Designing a minibinder against a Pseudonocardia SRPBCC family protein

A proline sits near the start of a helix in the target, an SRPBCC family protein from Pseudonocardia, surrounded by leucine, isoleucine, methionine and phenylalanine. This helix and a neighboring strand form the site for a 93-residue minibinder.

Target sequence: MDEASVTIAAAPDKVWATVTDITNMGKWSPSNTGGKWTKGASGPAPGAHFAAWNKKGVARWVTHCEVIECEEPSKFAFQVAENHMQWGWKIAATDDGGTELTQWRHRTAMPALPIRMFVKMLWGGIDQLDANMVDGMRDTLNAIKRDLEATPASA

Starting binder: HHHHEKRKLKIQFLKFLIEFLTEKIEEEGPSPKKVKALTAAKTALQLYESGNDKKGKKMAKKVLKLLGDAYDGTNDIEVEFLIDFFKSLVEDD

Predicted complex (target, then binder):
């Protein structure tokens, strides 16, 4: 399991709205260009499905996700069908009215051969993918921090 | 410059696809659809390796159709992922 955290001068409810809006993850995620709730879902809820659009260099692909934790405003997590990755958020209030935001990732099983070859093509292998994603988690957290700390409460 | 990167990815993907289909044919037996997809993949690989991106693209679209036909109704998430990924490399120009 990989994990990273940042402190944000914004209320937990604002952080929740940002990290659960899978349609706008491209604003702060280096690897995502958008997403859409699917299978009748319209927002974050236990068992809700969404499609995520992904990029790396010139490569584009779609992954299919299912929400596995949704405890507003403190926990949001989903599982990716194609590669058995889980991604999650922990949101904890700080004493000054801000938030400690944690992003975590966990692989529940080794991906099948076609997915491992895809990973080898784009990152050089599973270990290299994981190192790249850990670096990207800090960039993601910092981008969310900058966005929320610059945004008025009425935005 | 991005065209050269996409050509490299298409070549790598086609080499993998040829190995994947060869193993599937050995495990499950040949079918006309799998054999046609394998043959088209080998032809597409040769075209891209020779720098013939125009004919390579035409053959790669045939690979996509043949894979779709061979796996229609199977709900194989791995093959669906392969089709979607390769489509993005071929048709995203």
């Amino acid at each position: 399991m990989d994990e990273a955290s940042v402190t944000i001068a914004a209320a937990p409810d604002k952080v929740w709205a940002t990290v659960t809006d899978i349609t706008n993850m491209g604003k702060w995620s280096p690897s995502n260009t958008g997403g859409k709730w699917t299978k009748g879902a319209s927002g974050p809820a236990p068992g809700a499905h969404f499609a995520a659009w992904n990029k790396k260099g010139v490569a584009r692909w779609v992954t299919h996700c299912e929400v596995i934790e949704c405890e507003e405003p403190s926990k949001f997590a989903f599982q990716v069908a194609e590669n058995h990755m889980q991604w999650g958020w922990k949101i904890a209030a700080t004493d000054d009215g801000g938030t400690e935001l944690t992003q975590w990732r966990h692989r529940t099983a080794m991906p099948a051969l076609p997915i491992r070859m895809f990973v080898k093509m784009l990152w050089g292998g599973i270990d290299q993918l994981d190192a790249n994603m850990v670096d990207g988690m800090r960039d993601t957290l910092n981008a969310i921090k900058r966005d929320l700390e610059a945004t008025p409460a009425s935005a | 410059h991005h065209h050269h990167e996409k050509r490299k990815l298409k070549i790598q993907f086609l080499k993998f696809l040829i190995e994947f289909l060869t193993e599937k044919i050995e495990e499950e037996g040949p079918s006309p659809k799998k054999v046609k997809a394998l043959t088209a993949a080998k032809t597409a690989l040769q075209l891209y390796e020779s720098g013939n991106d125009k004919k390579g693209k035409k053959m790669a679209k045939k690979v996509l159709k043949l894979l779709g036909d061979a796996y229609d109704g199977t709900n194989d998430i791995e093959v669906e992922f392969l089709i979607d990924f390769f489509k993005s490399l071929v048709e995203d120009d």

All structures and outcomes here are computed predictions, and none has been measured. In the starting model, binder helices 1 and 4 lie against the target helix around P114 and the stretch from V58 to W61. Every swap is made in the binder.

Round 1. E5A/L9N/F85Q changes E5, which touches target V58; L9, against target M121 and L122; and F85, against target A59, F118 and M121. The modelled interaction gets much weaker, and the binder has no reliable placement. Putting two polar amides against a greasy surface is a likely cause, though the three swaps cannot be separated.

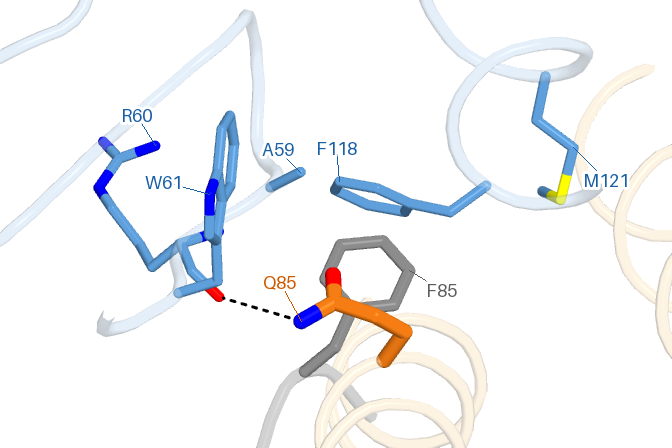
F85Q near target A59, W61, F118 and M121, with the old side chain gray, the new one orange and target residues blue. These views use one predicted model apiece and draw its polar contacts as dashes; the text follows the consensus of the predictions, so the two can differ.

Round 2. F81D/L82M alters neighbors on helix 4: F81 nestles among target W61, E82, I115 and F118, and binder L82 rests on target P114. The pair is computed to be strongly unfavorable, leaving the pose uncertain. Aspartate would bring a negative charge into a mostly nonpolar pocket beside a glutamate, but the methionine may also be responsible.

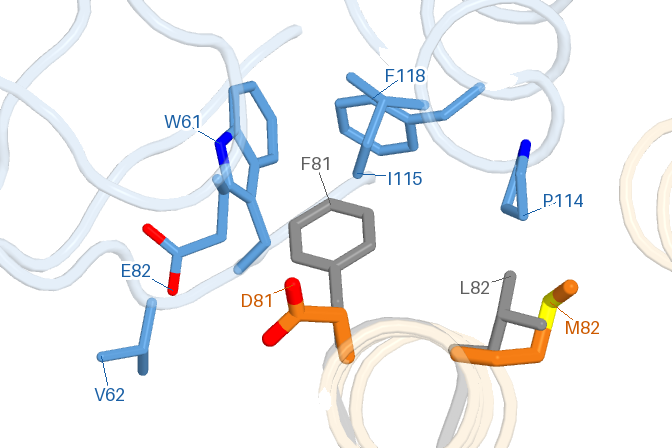
F81D/L82M laid onto the earlier design's pose, near target W61, E82, P114, I115 and F118.

Round 3. F16Q replaces a helix 1 ring that contacts target P114 and M117. The variant is predicted to bind more tightly and becomes the best design so far. Q16 keeps only M117, while binder F20 gains target L113 and M117, and binder I77 loses target E82. A slimmer, flexible side chain may let F20 settle against the target helix.

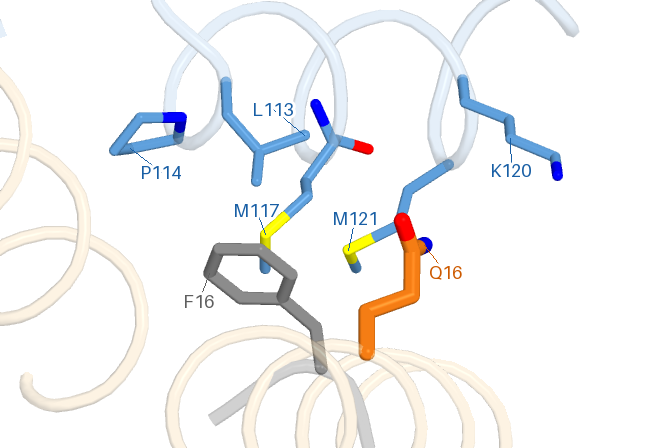
F16Q with target L113, P114, M117, K120 and M121.

Round 4. E5F/Q16Y/E23R involves E5 on target V58, Q16 on target M117 and E23, which grazes target L113. Predicted binding is much weaker. Y16 reaches target M117, K120 and M121 and R23 meets L113, but F5 finds no lasting partner and binder F20 loses L113. A ring at 16 may again hinder F20, although either of the other swaps could contribute.

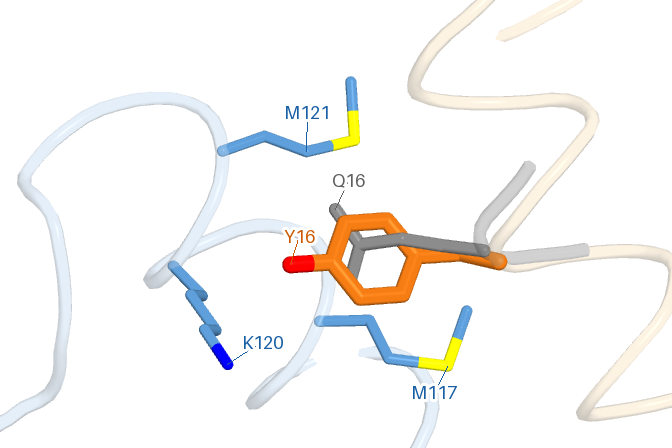
Q16Y with target M117, K120 and M121.

Round 5. Q16F/E27K restores phenylalanine where Q16 touches target M117, and reverses the charge of E27, which has no stable target contact. This is computed to be strongly unfavorable. F16 covers target L113, P114 and M117, while K27 makes no lasting contact. Binder F20 loses M117, and binder I77 and E78 lose target A81 and I115, respectively. The ring seems to gain contacts at its neighbors' expense, though an effect of the charge reversal remains possible.

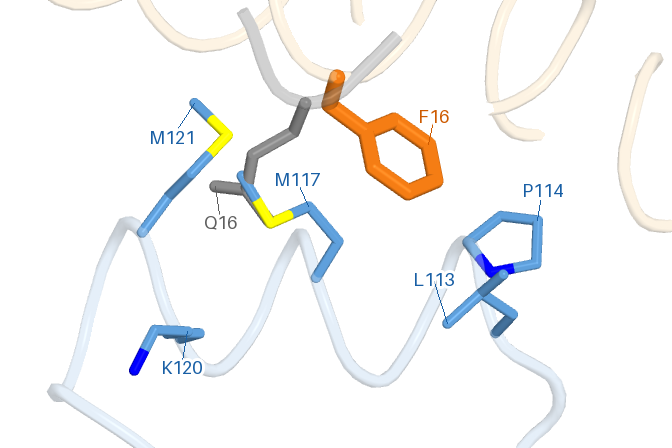
Q16F with target L113, P114, M117, K120 and M121.

Round 6. E5D/L9I shortens E5, which lies on target V58, and reshapes L9, now only brushing target V58, A59, M121 and L122. Mild as the swaps look, the modelled interaction gets far weaker and no dependable pose emerges. The light contacts hardly explain this. Both new residues favor helices less than the old ones, which might unsettle helix 1.

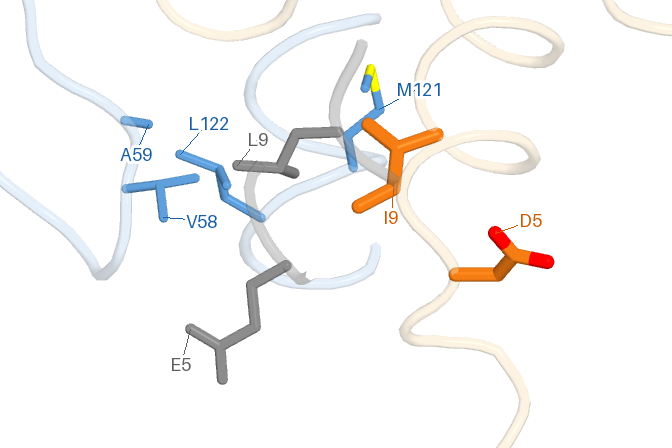
E5D/L9I near target V58, A59, M121 and L122.

Round 7. H2R lengthens a residue that just skims target V58. Predicted binding is essentially unchanged, and the swap is not kept. R2 does lean on V58, but extra contact at this end of the helix appears to add little.

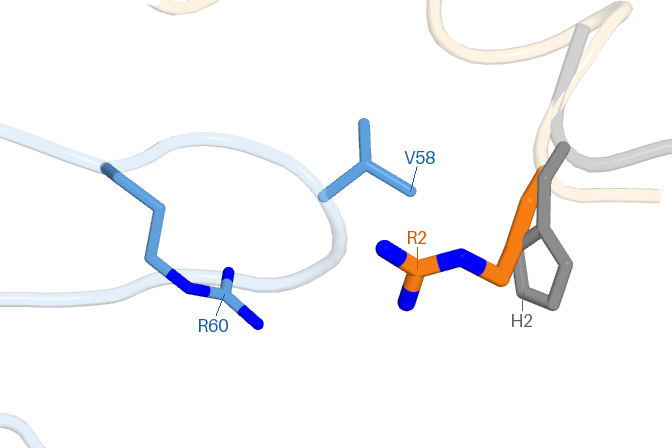
H2R with target V58 and R60.

Round 8. H1S/Q12M/S88T changes H1, which has no persistent target contact; Q12, on target M121; and S88, which hydrogen-bonds to the backbone of target R60. The combination is computed to be favorable, and all three swaps carry forward. S1 remains free, M12 lies on M121, and T88 only grazes R60, without the hydrogen bond. A nonpolar partner for M121 is a plausible source of the gain, but no swap is tested alone.

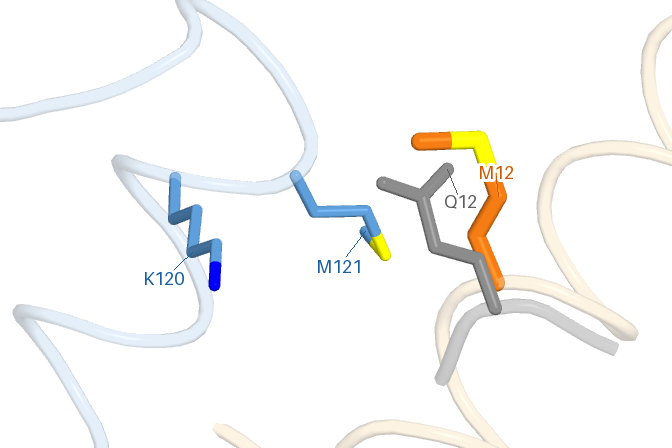
Q12M with target K120 and M121.

Round 9. L9D/F85Y changes two residues that touch target A59, with F85 also against target F118 and M121. The variant is predicted to bind much more weakly, and its position is unresolved. Burying either a carboxylate or a hydroxyl on this nonpolar patch could be costly.

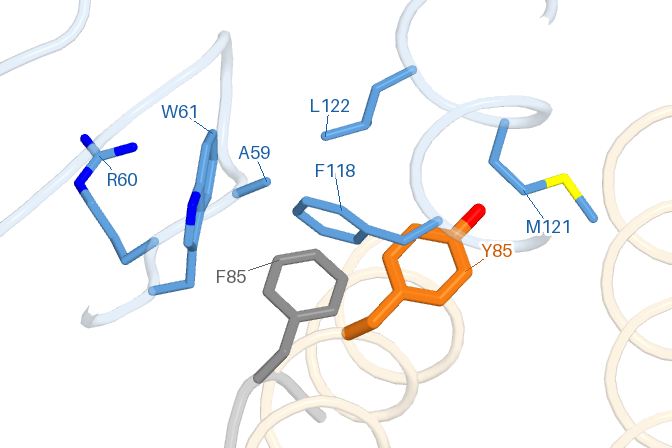
F85Y near target A59, W61, F118, M121 and L122.

Round 10. E5K/K6R/E78V alters E5 and K6, both on target V58, and E78, which lies across target A112, P114 and I115. The modelled interaction weakens sharply, with no trustworthy pose. Branched valine may fit helix 4 poorly, or the added positive charge may be unwelcome near target R60. The cause cannot be assigned.

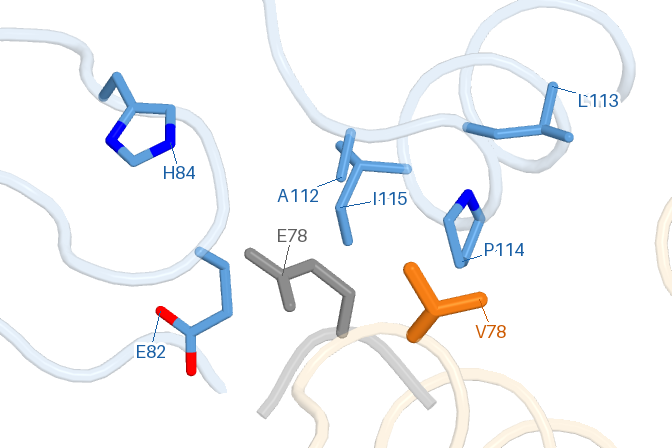
E78V laid onto the earlier design's pose, near target A112, L113, P114 and I115.

Round 11. L82M, by itself this time, replaces the leucine on target P114. It is computed to be strongly unfavorable, and the binder no longer docks reliably. Both side chains are hydrophobic, so leucine's compact, branched shape probably matters against the proline ring. This swap could also account for round 2, leaving the effect of F81D open.

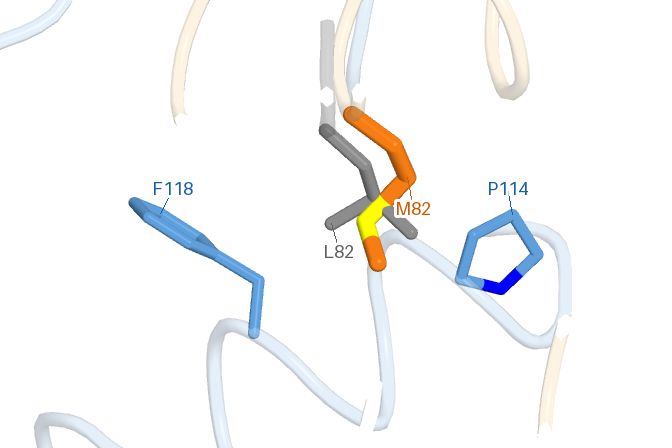
L82M near target P114 and F118.

Round 12. F20A/E23D/L82V shrinks three side chains: F20 on target L113, P114 and M117, E23 at the edge of target L113, and L82 on P114. Predicted binding becomes far weaker, without a settled pose. Trimming both F20 and L82 would remove much of the cover around the proline, a likely reason.

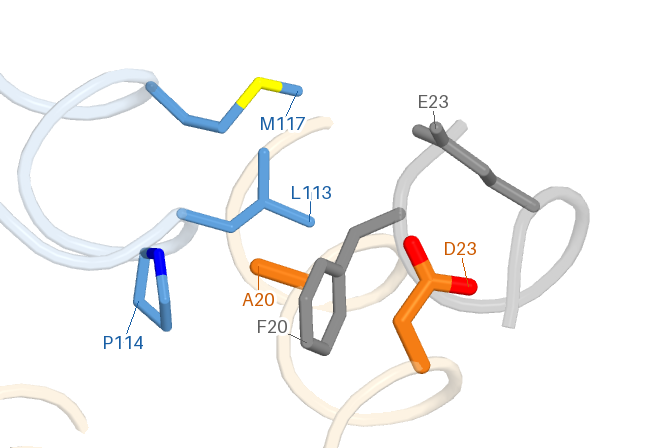
F20A/E23D near target L113, P114 and M117.

Round 13. E78Q/F81L/L82R changes one face of helix 4, where E78 touches target A112, P114 and I115, F81 touches target W61, E82, I115 and F118, and L82 meets P114. The modelled interaction gets much weaker and the placement is uncertain. Arginine would put a charge against the proline, and leucine may underfill the pocket of binder F81.

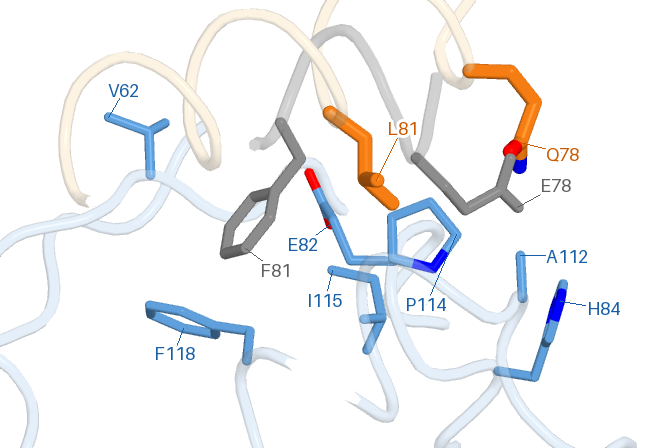
E78Q/F81L near target E82, A112, P114, I115 and F118.

Round 14. L9K/L17W/F85Q replaces L9 on target A59, L17 in faint contact with target M117, and F85 on A59, F118 and M121. The set is computed to be highly unfavorable, with no clear docking position. As in round 1, positions 9 and 85 both turn polar, which probably suits this patch poorly. The bulky tryptophan may also disturb the binder's own packing.

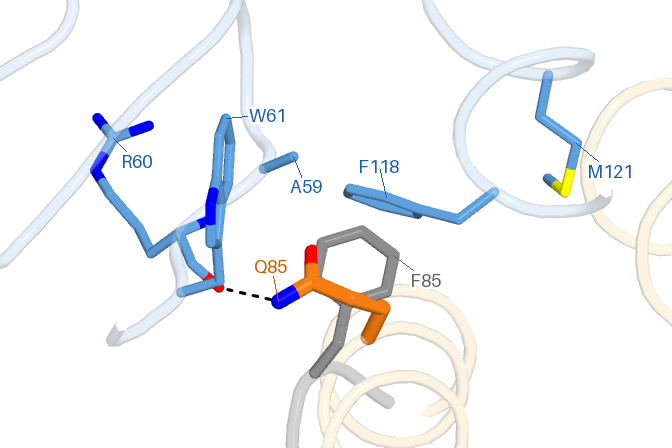
F85Q near target A59, R60, W61, F118 and M121.

Round 15. F85W enlarges the ring that sits on target A59, F118 and M121. The variant is predicted to bind far more weakly. W85 keeps F118 and M121 and reaches target L122, but both it and binder L9 lose A59. The larger ring seems to push the binder off the strand, suggesting that size matters here as well as hydrophobicity.

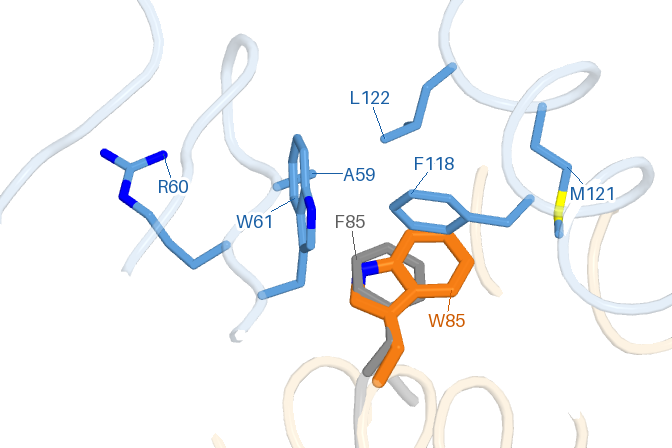
F85W with target A59, W61, F118, M121 and L122.

Round 16. M12I puts a branched side chain where methionine contacts target M121. The modelled interaction stays about the same, so M12 is retained. I12 still touches M121, and binder L9 now does too. This position appears to accept either nonpolar shape.

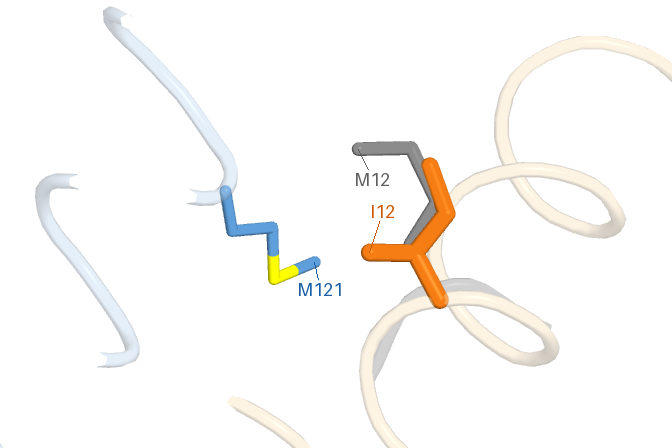
M12I with target M121.

Round 17. Q16E/E78A adds a charge at Q16, which touches target M117, and removes one at E78, which lies on target A112, P114 and I115. The modelled interaction gets stronger, and both swaps are kept. E16 forms a salt bridge with target K120 and lies along M117 and M121. A78 keeps P114 and I115, while binder F85 loses M121. The new charge pair may help, as may taking a carboxylate off a nonpolar surface, but their shares are unknown.

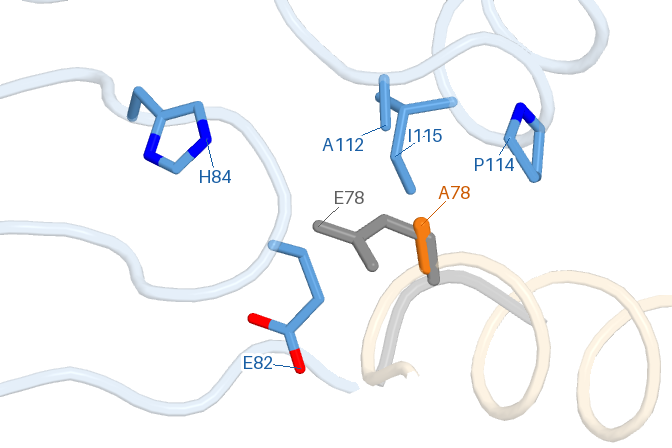
E78A with target E82, A112, P114 and I115.

The best design overall comes from round 17 and differs from the start by H1S/Q12M/F16E/E78A/S88T. It is predicted to bind far more tightly than the starting binder, with a confidently modelled interface.

Final binder: SHHHEKRKLKIMFLKELIEFLTEKIEEEGPSPKKVKALTAAKTALQLYESGNDKKGKKMAKKVLKLLGDAYDGTNDIAVEFLIDFFKTLVEDD

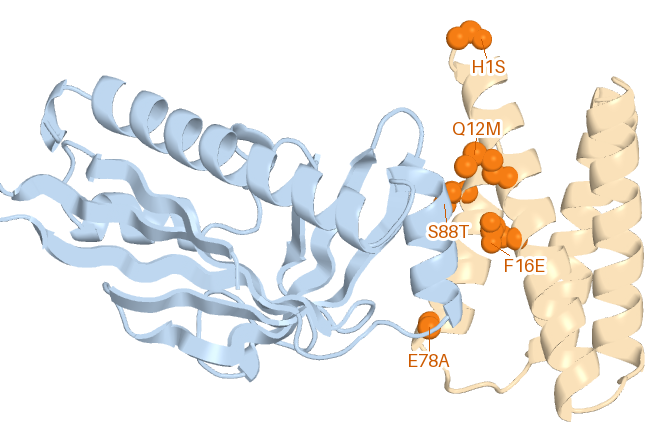
The final complex, with the target pale blue, the binder pale orange and side chains that differ from the start as orange spheres.

The predictions favor a closely fitted hydrophobic center with a polar edge. Binder F20 and L82 cover target P114 and M117, F81 sits among target W61, I115 and F118, and F85 spans target A59 and F118. The evidence is clearest for leucine at 82 and phenylalanine at 85, where even L82M or F85W alone is computed to be strongly unfavorable. Support for keeping L9, F20 and F81, and E5 beside target V58, comes only from combined swaps.

Around that center, the models favor a flexible polar residue at binder position 16, with glutamate able to pair with target K120. Methionine or isoleucine at 12 suits target M121, and alanine at 78 fits against target P114 and I115. The hydrogen bond to target R60 appears dispensable. The predictions argue against aromatic rings at 16, polar or charged groups at 9, 81, 82 and 85, and resizing the central side chains, even when a larger one reaches a new target residue.